# Fitting a minibinder to a cyanobacterial helix-turn-helix domain

A phenylalanine on a target strand marks this site, with valine, isoleucine and leucine nearby and charged residues around the edge. The target is a helix-turn-helix domain-containing protein from Chroococcales, and the binder is a helical protein of 84 residues.

Target sequence: MPKSLTTSEPNILRPEDFDPPLKRKEPSLPGYWTLKEIATELNISFRRVGYDITGYPQKNIEPSLKAFKVGPIFLVSDENALEYIKRYRERKKS

Starting binder: SEVEELLKIIIKGVKVAIEDPSKAERFVDVLTDLFEEFRNSKYKEIFREVIALAIKVIESSDQGGAGELLKQLERLLRKVEEDQ

Co-folded model of the target and the binder:
């Protein structure tokens, strides 16, 4: 019987592979999602996504989402955005 | 720098929107959202310059399908300039 569950996978997450699929097939800026775009996929405020970037110690939120910062804005790479959406949806399914 | 990287991302987005005009509205909507985040910061002037450069890139293009993108970007630039 073949055994391959320990084989790592360089799987590239794609919006259509989600269950349910994401509303967007791609971000509006090539390769980068805005906080608003991510928040829309999760039906949460973009501020909540921002707390996962910066942390919010008073609410016991540790930083967990890497982002590219330009002044007051954050852009989240395709890879990091899709992994974050996957993690967030998995936590909400209980 | 992060400003130079943002410029590269936006120019790439302009090129995509020129090739596929159905994406132009969403691209400009995202730029408008970014402007709202920049408007009360010292980065607003840099954002204006980036938009103005994007318009120049489109104007130097021979792509006939870029007219709607150009109109939308010019509208955004006027909004940025009126906000000072």
């Amino acid at each position: 019987m073949p055994k391959s569950l320990t084989t790592s996978e360089p799987n590239i997450l794609r919006p259509e592979d989600f269950d349910p699929p994401l509303k967007r097939k791609e971000p509006s800026l090539p390769g980068y999602w805005t906080l608003k775009e991510i928040a829309t996929e999760l039906n949460i405020s973009f501020r909540r996504v921002g707390y996962d970037i910066t942390g919010y110690p008073q609410k016991n939120i540790e930083p967990s989402l890497k982002a590219f910062k330009v002044g007051p804005i954050f852009l989240v790479s395709d890879e990091n955005a899709l992994e974050y959406i996957k993690r967030y949806r998995e936590r909400k399914k209980s | 720098s992060e400003v130079e990287e943002l410029l590269k991302i936006i120019i790439k987005g302009v090129k995509v929107a020129i090739e596929d005009p159905s994406k132009a509205e969403r691209f400009v909507d995202v730029l408008t959202d970014l402007f709202e985040e920049f408007r009360n910061s010292k980065y607003k002037e840099i954002f204006r310059e980036v938009i103005a450069l994007a318009i120049k890139v489109i104007e130097s293009s021979d792509q006939g399908g870029a007219g709607e993108l150009l109109k939308q970007l010019e509208r955004l630039l006027r909004k940025v300039e009126e906000d000072q």

All structures and binding effects here are computed, and only experiments could confirm them. Each step mutates the working design, the best binder so far, and is compared with it. Mutated residues are the binder's, and the partners they touch are the target's.

## Step 1: L6F + K8R

In helix 1, Leu6 rests on the target's Val70, while Lys8 has no steady partner. Hypothetically, would L6F + K8R make predicted binding worse or better?

Result: Far better, and both mutations enter the working design. Phe6 keeps Val70 and reaches Leu75, while Arg8 stays unengaged. The larger ring probably covers more hydrophobic surface, though neither mutation is tested alone.

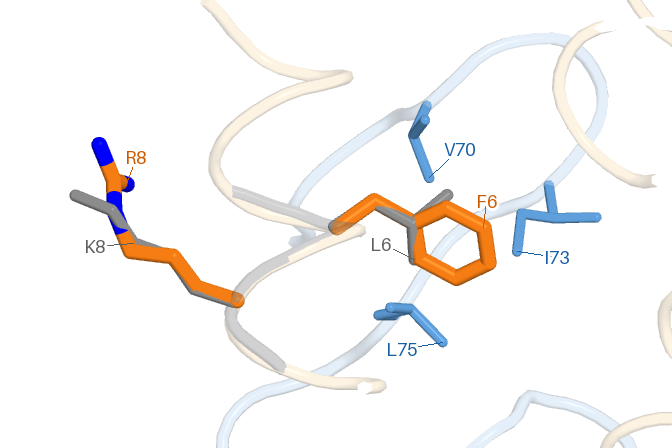
L6F + K8R near target Val70, Ile73 and Leu75, with old side chains gray, new ones orange and target residues blue. Each close-up shows one of several predicted models, with close polar atoms joined by dashes; the discussion ignores those that don't recur across predictions.

## Step 2: E2P + F6L

Glu2, early in helix 1, lies against target Phe68 and Val70; Phe6 touches Val70 and Leu75. Claim: E2P + F6L gives a better predicted binder. Agree or disagree?

Result: Disagree; it is far worse, with no reliable bound structure. Removing the ring may undo the earlier gain, and proline could alter the start of the helix.

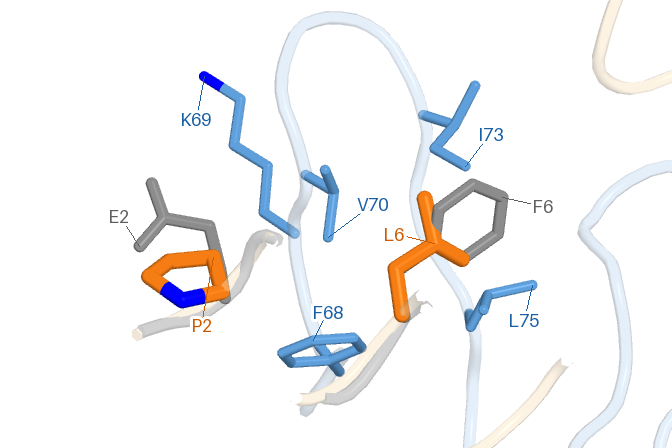
E2P + F6L near target Phe68, Val70 and Leu75.

## Step 3: E2M + I9Y

Glu2 touches target Phe68 and Val70, and Ile9 in helix 1 nestles among Leu29, Tyr32 and Phe68. Would E2M + I9Y loosen the modelled grip?

Result: Yes, greatly, and the binder's placement becomes uncertain. Tyrosine may be too bulky for the space isoleucine fills, but methionine could also contribute.

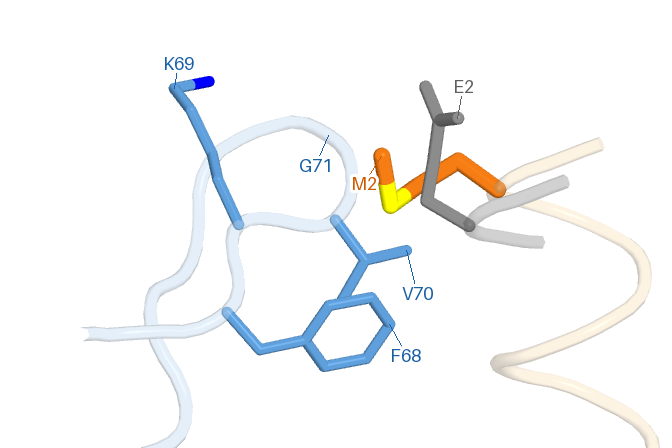
E2M, overlaid on the earlier pose, near target Phe68 and Val70.

## Step 4: E2M + F6L

Glu2 and Phe6 share target Val70, with Glu2 also on Phe68 and Phe6 on Leu75. Is predicted binding lower or higher after E2M + F6L?

Result: Much lower, with no dependable pose. Both variants that restore Leu6 fare badly, which suggests the ring matters, although both also change position 2.

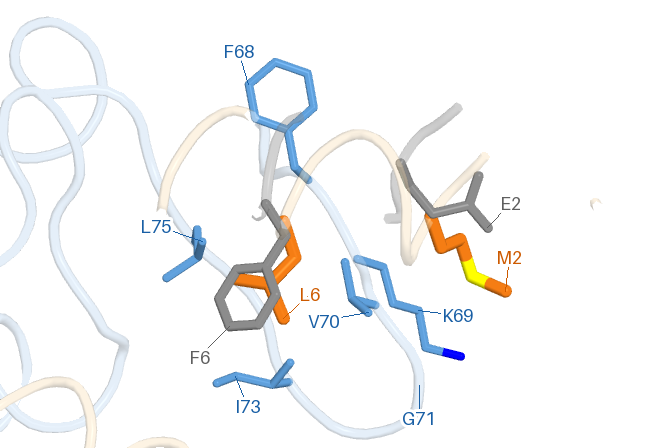
E2M + F6L near target Phe68, Val70 and Leu75.

## Step 5: I10F + V30I

Ile10 in helix 1 grazes target Leu29, and Val30 in helix 2 sits against Ser28 and Leu29. Would I10F + V30I worsen or improve predicted binding?

Result: It worsens sharply, and no clear binding mode emerges. Both side chains grow, so crowding near the target's loop or within the binder is plausible.

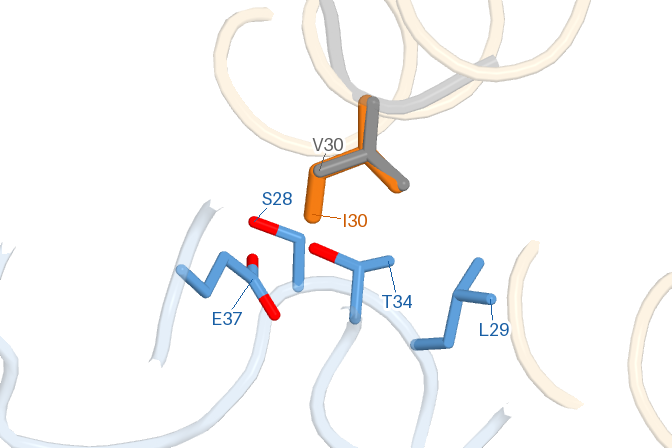
V30I, overlaid on the earlier pose, near target Ser28, Leu29 and Thr34.

## Step 6: E2K + K12R

Glu2 meets target Phe68 and Val70, while Lys12 in helix 1 leans on Pro30. Claim: E2K + K12R improves computed binding. Agree or disagree?

Result: Disagree; it is far worse, and the binder cannot be placed reliably. K12R preserves charge, making the reversal at position 2 a suspect, but there are no contacts to check.

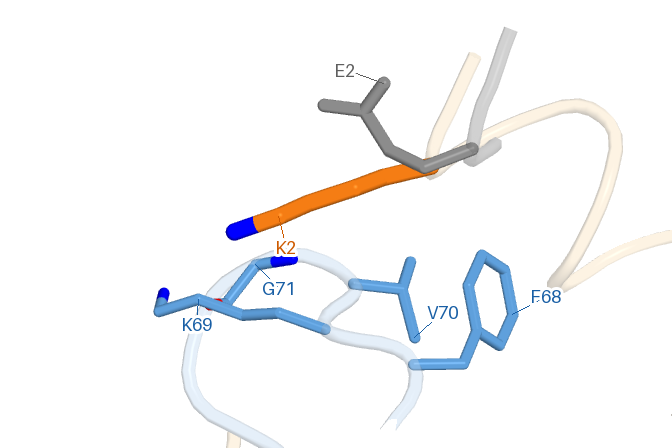
E2K, overlaid on the earlier pose, near target Phe68, Lys69 and Val70.

## Step 7: E2K + E37D

Glu2 touches target Phe68 and Val70, and the binder's Glu37 in helix 2 touches Ile73. Would the E2K + E37D variant be expected to lose grip?

Result: Yes, by a wide margin. Lys2 keeps Phe68 but loses Val70, and Asp37 still meets Ile73. That small change hardly explains the drop. Positive charge may be unwelcome near the target's Lys69.

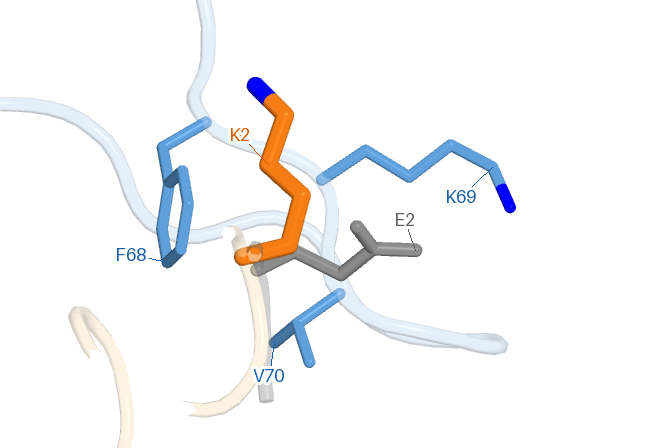
E2K near target Phe68, Lys69 and Val70.

## Step 8: K23R + L34F

In helix 2, Lys23 forms a salt bridge with target Glu26, and Leu34 touches Ile73. Is predicted binding lower or higher after K23R + L34F?

Result: Higher, and both mutations join the working design. Arg23 keeps the salt bridge, lies against Glu26 and hydrogen-bonds to the backbone of target Pro27. Phe34 spans Leu29, Thr34, Ile73 and Leu75. Elsewhere, the binder's Phe6 gains Phe68, Ile9 gains Leu75 and Val16 gains Pro30, while Val30 leaves Ser28 and Tyr43 leaves Pro72. Fuller hydrophobic packing and arginine's extra hydrogen-bond donors may both help.

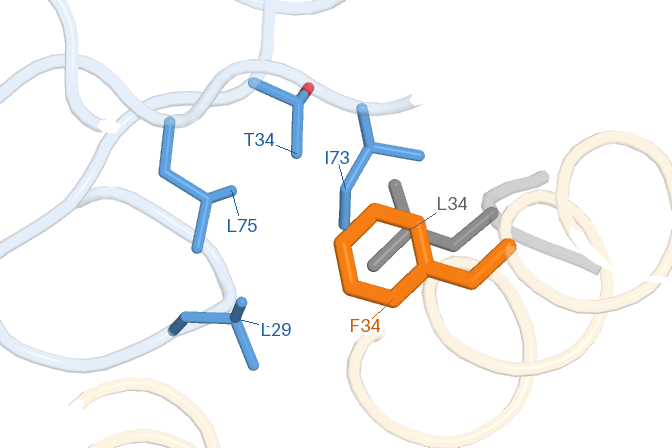
L34F near target Leu29, Thr34, Ile73 and Leu75.

## Step 9: E5N + E37R

Glu5 in helix 1 rests on target Phe68 and now hydrogen-bonds to Tyr32. The binder's Glu37 touches Pro72 and Ile73. Hypothetically, would E5N + E37R make modelled binding worse or better?

Result: Worse. The shorter Asn5 keeps Phe68 but loses the hydrogen bond. Arg37 retains its packing but brings positive charge close to target Lys36, probably causing repulsion. The binder's Glu2 also loses Val70, and Phe34 loses Leu75.

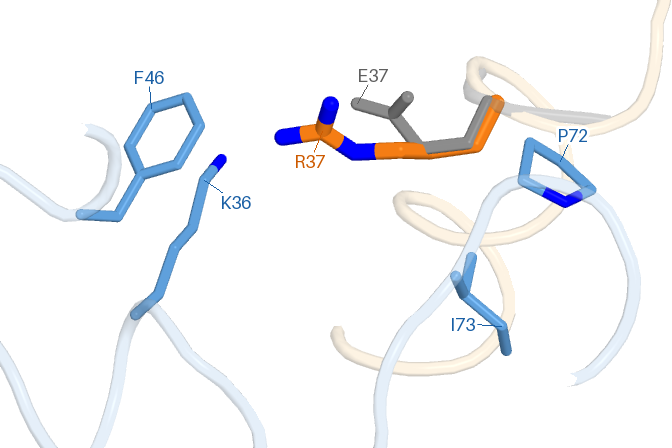
E37R near target Lys36, Pro72 and Ile73.

## Step 10: E2A + E5K

Glu2 and Glu5 share target Phe68; Glu2 also touches Val70, and Glu5 bonds to Tyr32. Claim: E2A + E5K makes a better predicted binder. Agree or disagree?

Result: Disagree; it is much worse. Ala2 reaches only Phe68. Lys5 keeps Phe68 and the hydrogen bond, and also lies against Tyr32. The binder's Phe47 gains Val70, but Phe6 loses Phe68, Ile73 and Leu75, suggesting that helix 1 sits less snugly.

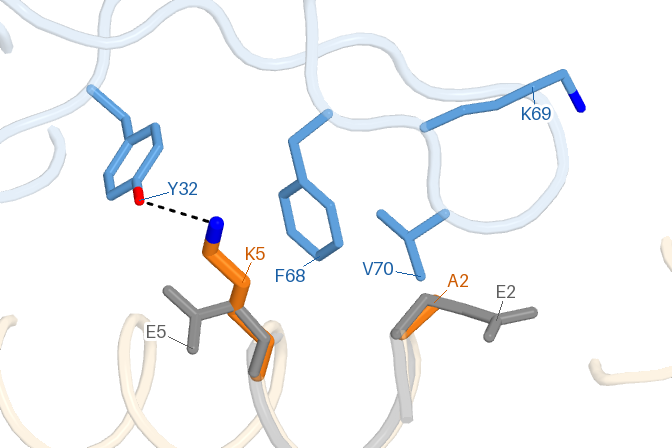
E2A + E5K near target Tyr32, Phe68 and Val70.

## Step 11: K56R + E68A

Neither Lys56 in helix 3 nor the binder's Glu68 in helix 4 has a steady target partner. Would K56R + E68A loosen the computed grip?

Result: No, it stays about the same, and the working design is unchanged. The new side chains also stay clear of the target, which likely explains the indifference.

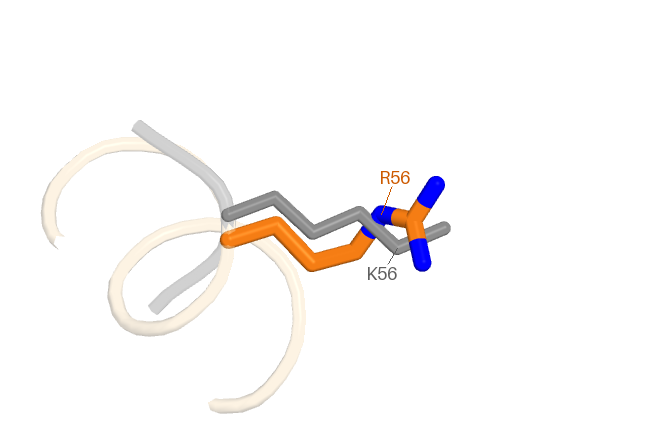
K56R, with no target residue close enough to draw.

## Step 12: E2Q + R26I

Glu2 touches target Phe68 and Val70. Arg26 in helix 2 pairs with target Glu26, though it also lies near the like-charged Arg24. Is predicted binding lower or higher after E2Q + R26I?

Result: Far lower, with no trustworthy pose. Isoleucine cannot form the salt bridge, which may outweigh any relief from repulsion. Glutamine's share is unknown.

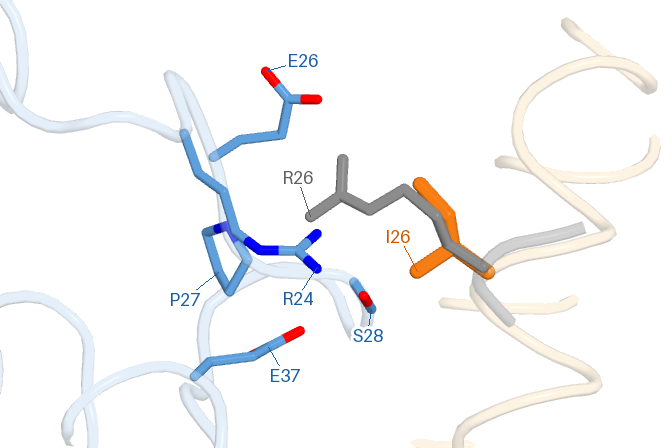
R26I, overlaid on the earlier pose, near target Arg24 and Glu26.

## Step 13: E5K + D62R

Glu5 engages target Tyr32 and Phe68, while Asp62, in a binder loop, has no steady partner. Would E5K + D62R make predicted binding worse or better?

Result: Worse. Lys5 keeps both partners, and Arg62 finds none. The binder's Phe38 and Phe47 gain Val70, but Phe6 loses Phe68 and Leu75, and Ile9 loses Leu75. As in step 10, lysine seems to unsettle neighbouring packing.

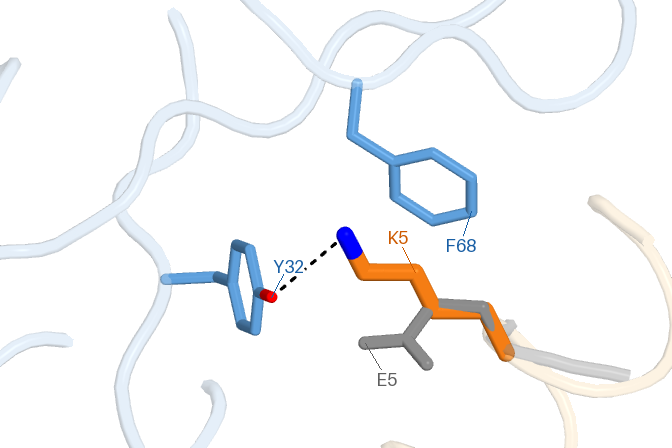
E5K near target Tyr32 and Phe68.

## Step 14: E2A + K42R

Glu2 lies on target Phe68 and Val70, and Lys42, in a binder loop, makes no lasting contact. Claim: E2A + K42R improves predicted binding. Agree or disagree?

Result: Disagree; it is about equal and is not kept. Ala2 touches only Phe68, and Arg42 stays free. The binder's Tyr43 regains Pro72, while Glu5 loses its hydrogen bond and Phe6 loses Phe68. Glu2 and that bond thus appear dispensable, pointing toward E5K as the larger problem in step 10.

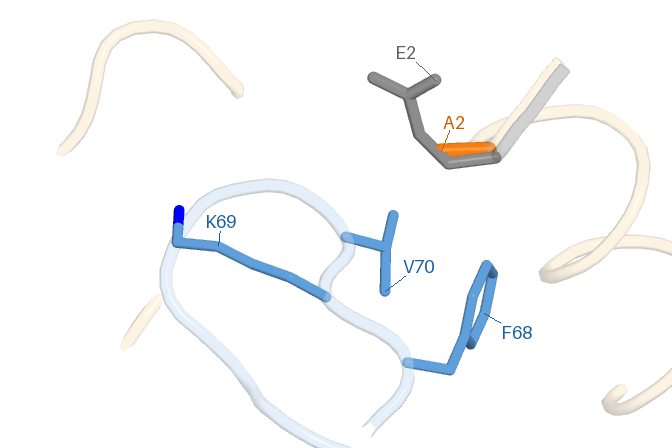
E2A near target Phe68 and Val70.

## Step 15: E5K + K12A

Glu5 engages target Tyr32 and Phe68, and Lys12 leans on Pro30. Would the E5K + K12A variant be expected to lose grip?

Result: Yes, severely. Lys5 again keeps its partners, but Ala12 only brushes Pro30. The binder's Val16 loses Pro30, Phe6 loses Ile73 and Ile9 loses Leu75, although Phe47 gains Val70. Removing lysine's long chain at position 12 may compound the disturbance seen with Lys5.

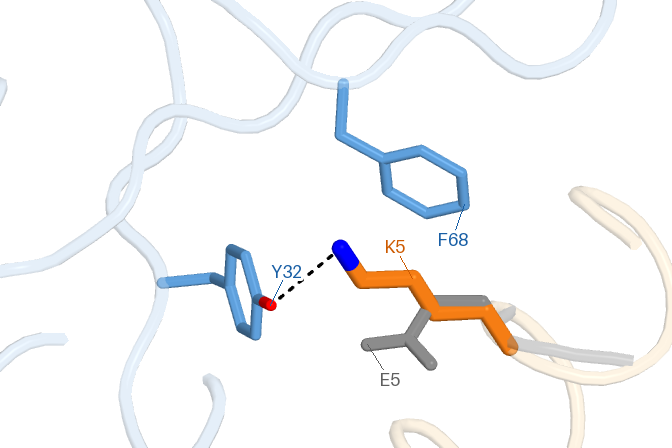
E5K near target Tyr32 and Phe68.

## Step 16: I10L + F34M

Ile10 skims target Leu29, while Phe34 spans Leu29, Thr34, Ile73 and Leu75. Is modelled binding lower or higher after I10L + F34M?

Result: Lower. Leu10 still skims Leu29, but Met34 reaches only Leu29 and Ile73. The binder's Val30 and Tyr43 recover Ser28 and Pro72, while Glu2 loses Val70, Glu5 its hydrogen bond and Phe6 its contact with Phe68. A flexible chain probably fills this space less well than a ring.

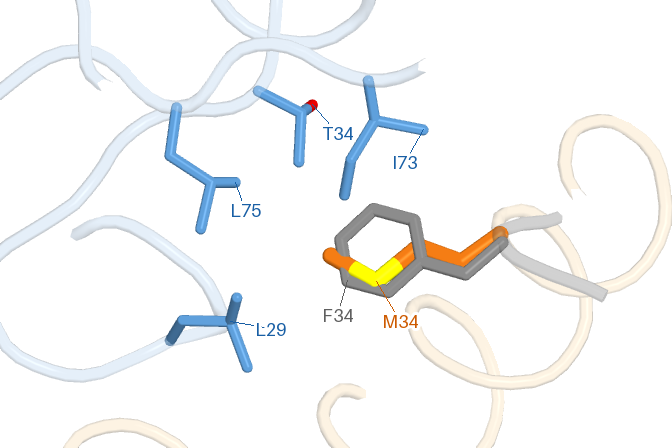
F34M near target Leu29, Thr34, Ile73 and Leu75.

## Step 17: F34K + E37L

Phe34 covers target Leu29, Thr34, Ile73 and Leu75, and the binder's Glu37 touches Pro72 and Ile73. Hypothetically, would F34K + E37L make predicted binding worse or better?

Result: Far worse, with no convincing bound arrangement. Burying lysine's charge among hydrophobic residues is likely costly, and losing the acid near target Lys36 may add to it.

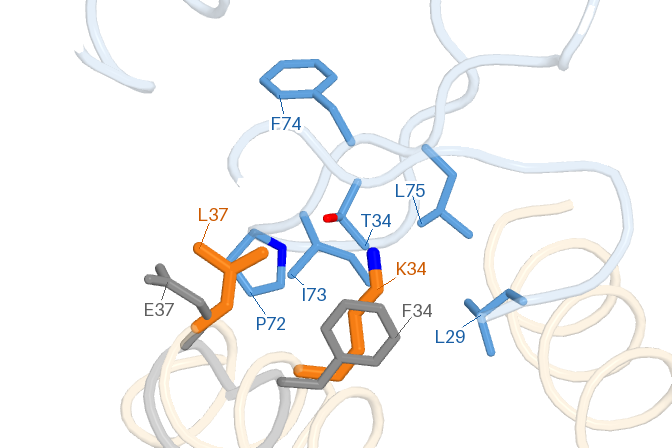
F34K + E37L, overlaid on the earlier pose, near target Leu29, Pro72, Ile73 and Leu75.

## The resulting design

The best design carries L6F + K8R + K23R + L34F. It is predicted to bind far better than the start, with a confidently modelled interface.

Final binder: SEVEEFLRIIIKGVKVAIEDPSRAERFVDVLTDFFEEFRNSKYKEIFREVIALAIKVIESSDQGGAGELLKQLERLLRKVEEDQ

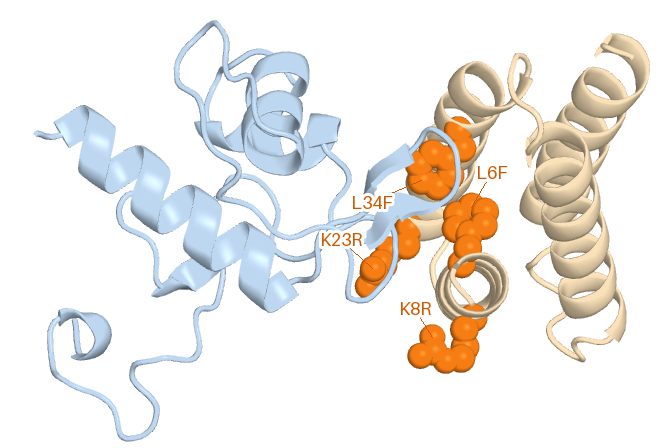
The whole complex, with the target pale blue, the binder pale orange and side chains that differ from the start as orange spheres.

## What this target wants

The predictions favor phenylalanine at binder positions 6 and 34, together covering the target's Leu29, Phe68, Val70, Ile73 and Leu75. The binder's Ile9 and Val30 supply compact hydrophobic packing alongside, and Lys12 and Val16 cover target Pro30.

At the edge, they favor arginine at binder positions 23 and 26 facing target Glu26, Asp33 paired with target Lys36, and glutamate at binder positions 5 and 37. Position 2 can tolerate alanine, though its other replacements appear only in much weaker predicted binders.

They disfavor losing either phenylalanine ring, adding bulk at binder positions 9, 10 or 30, and placing positive charge at 2, 5, 34 or 37. Because every mutation comes paired with another, these preferences for individual positions remain inferences.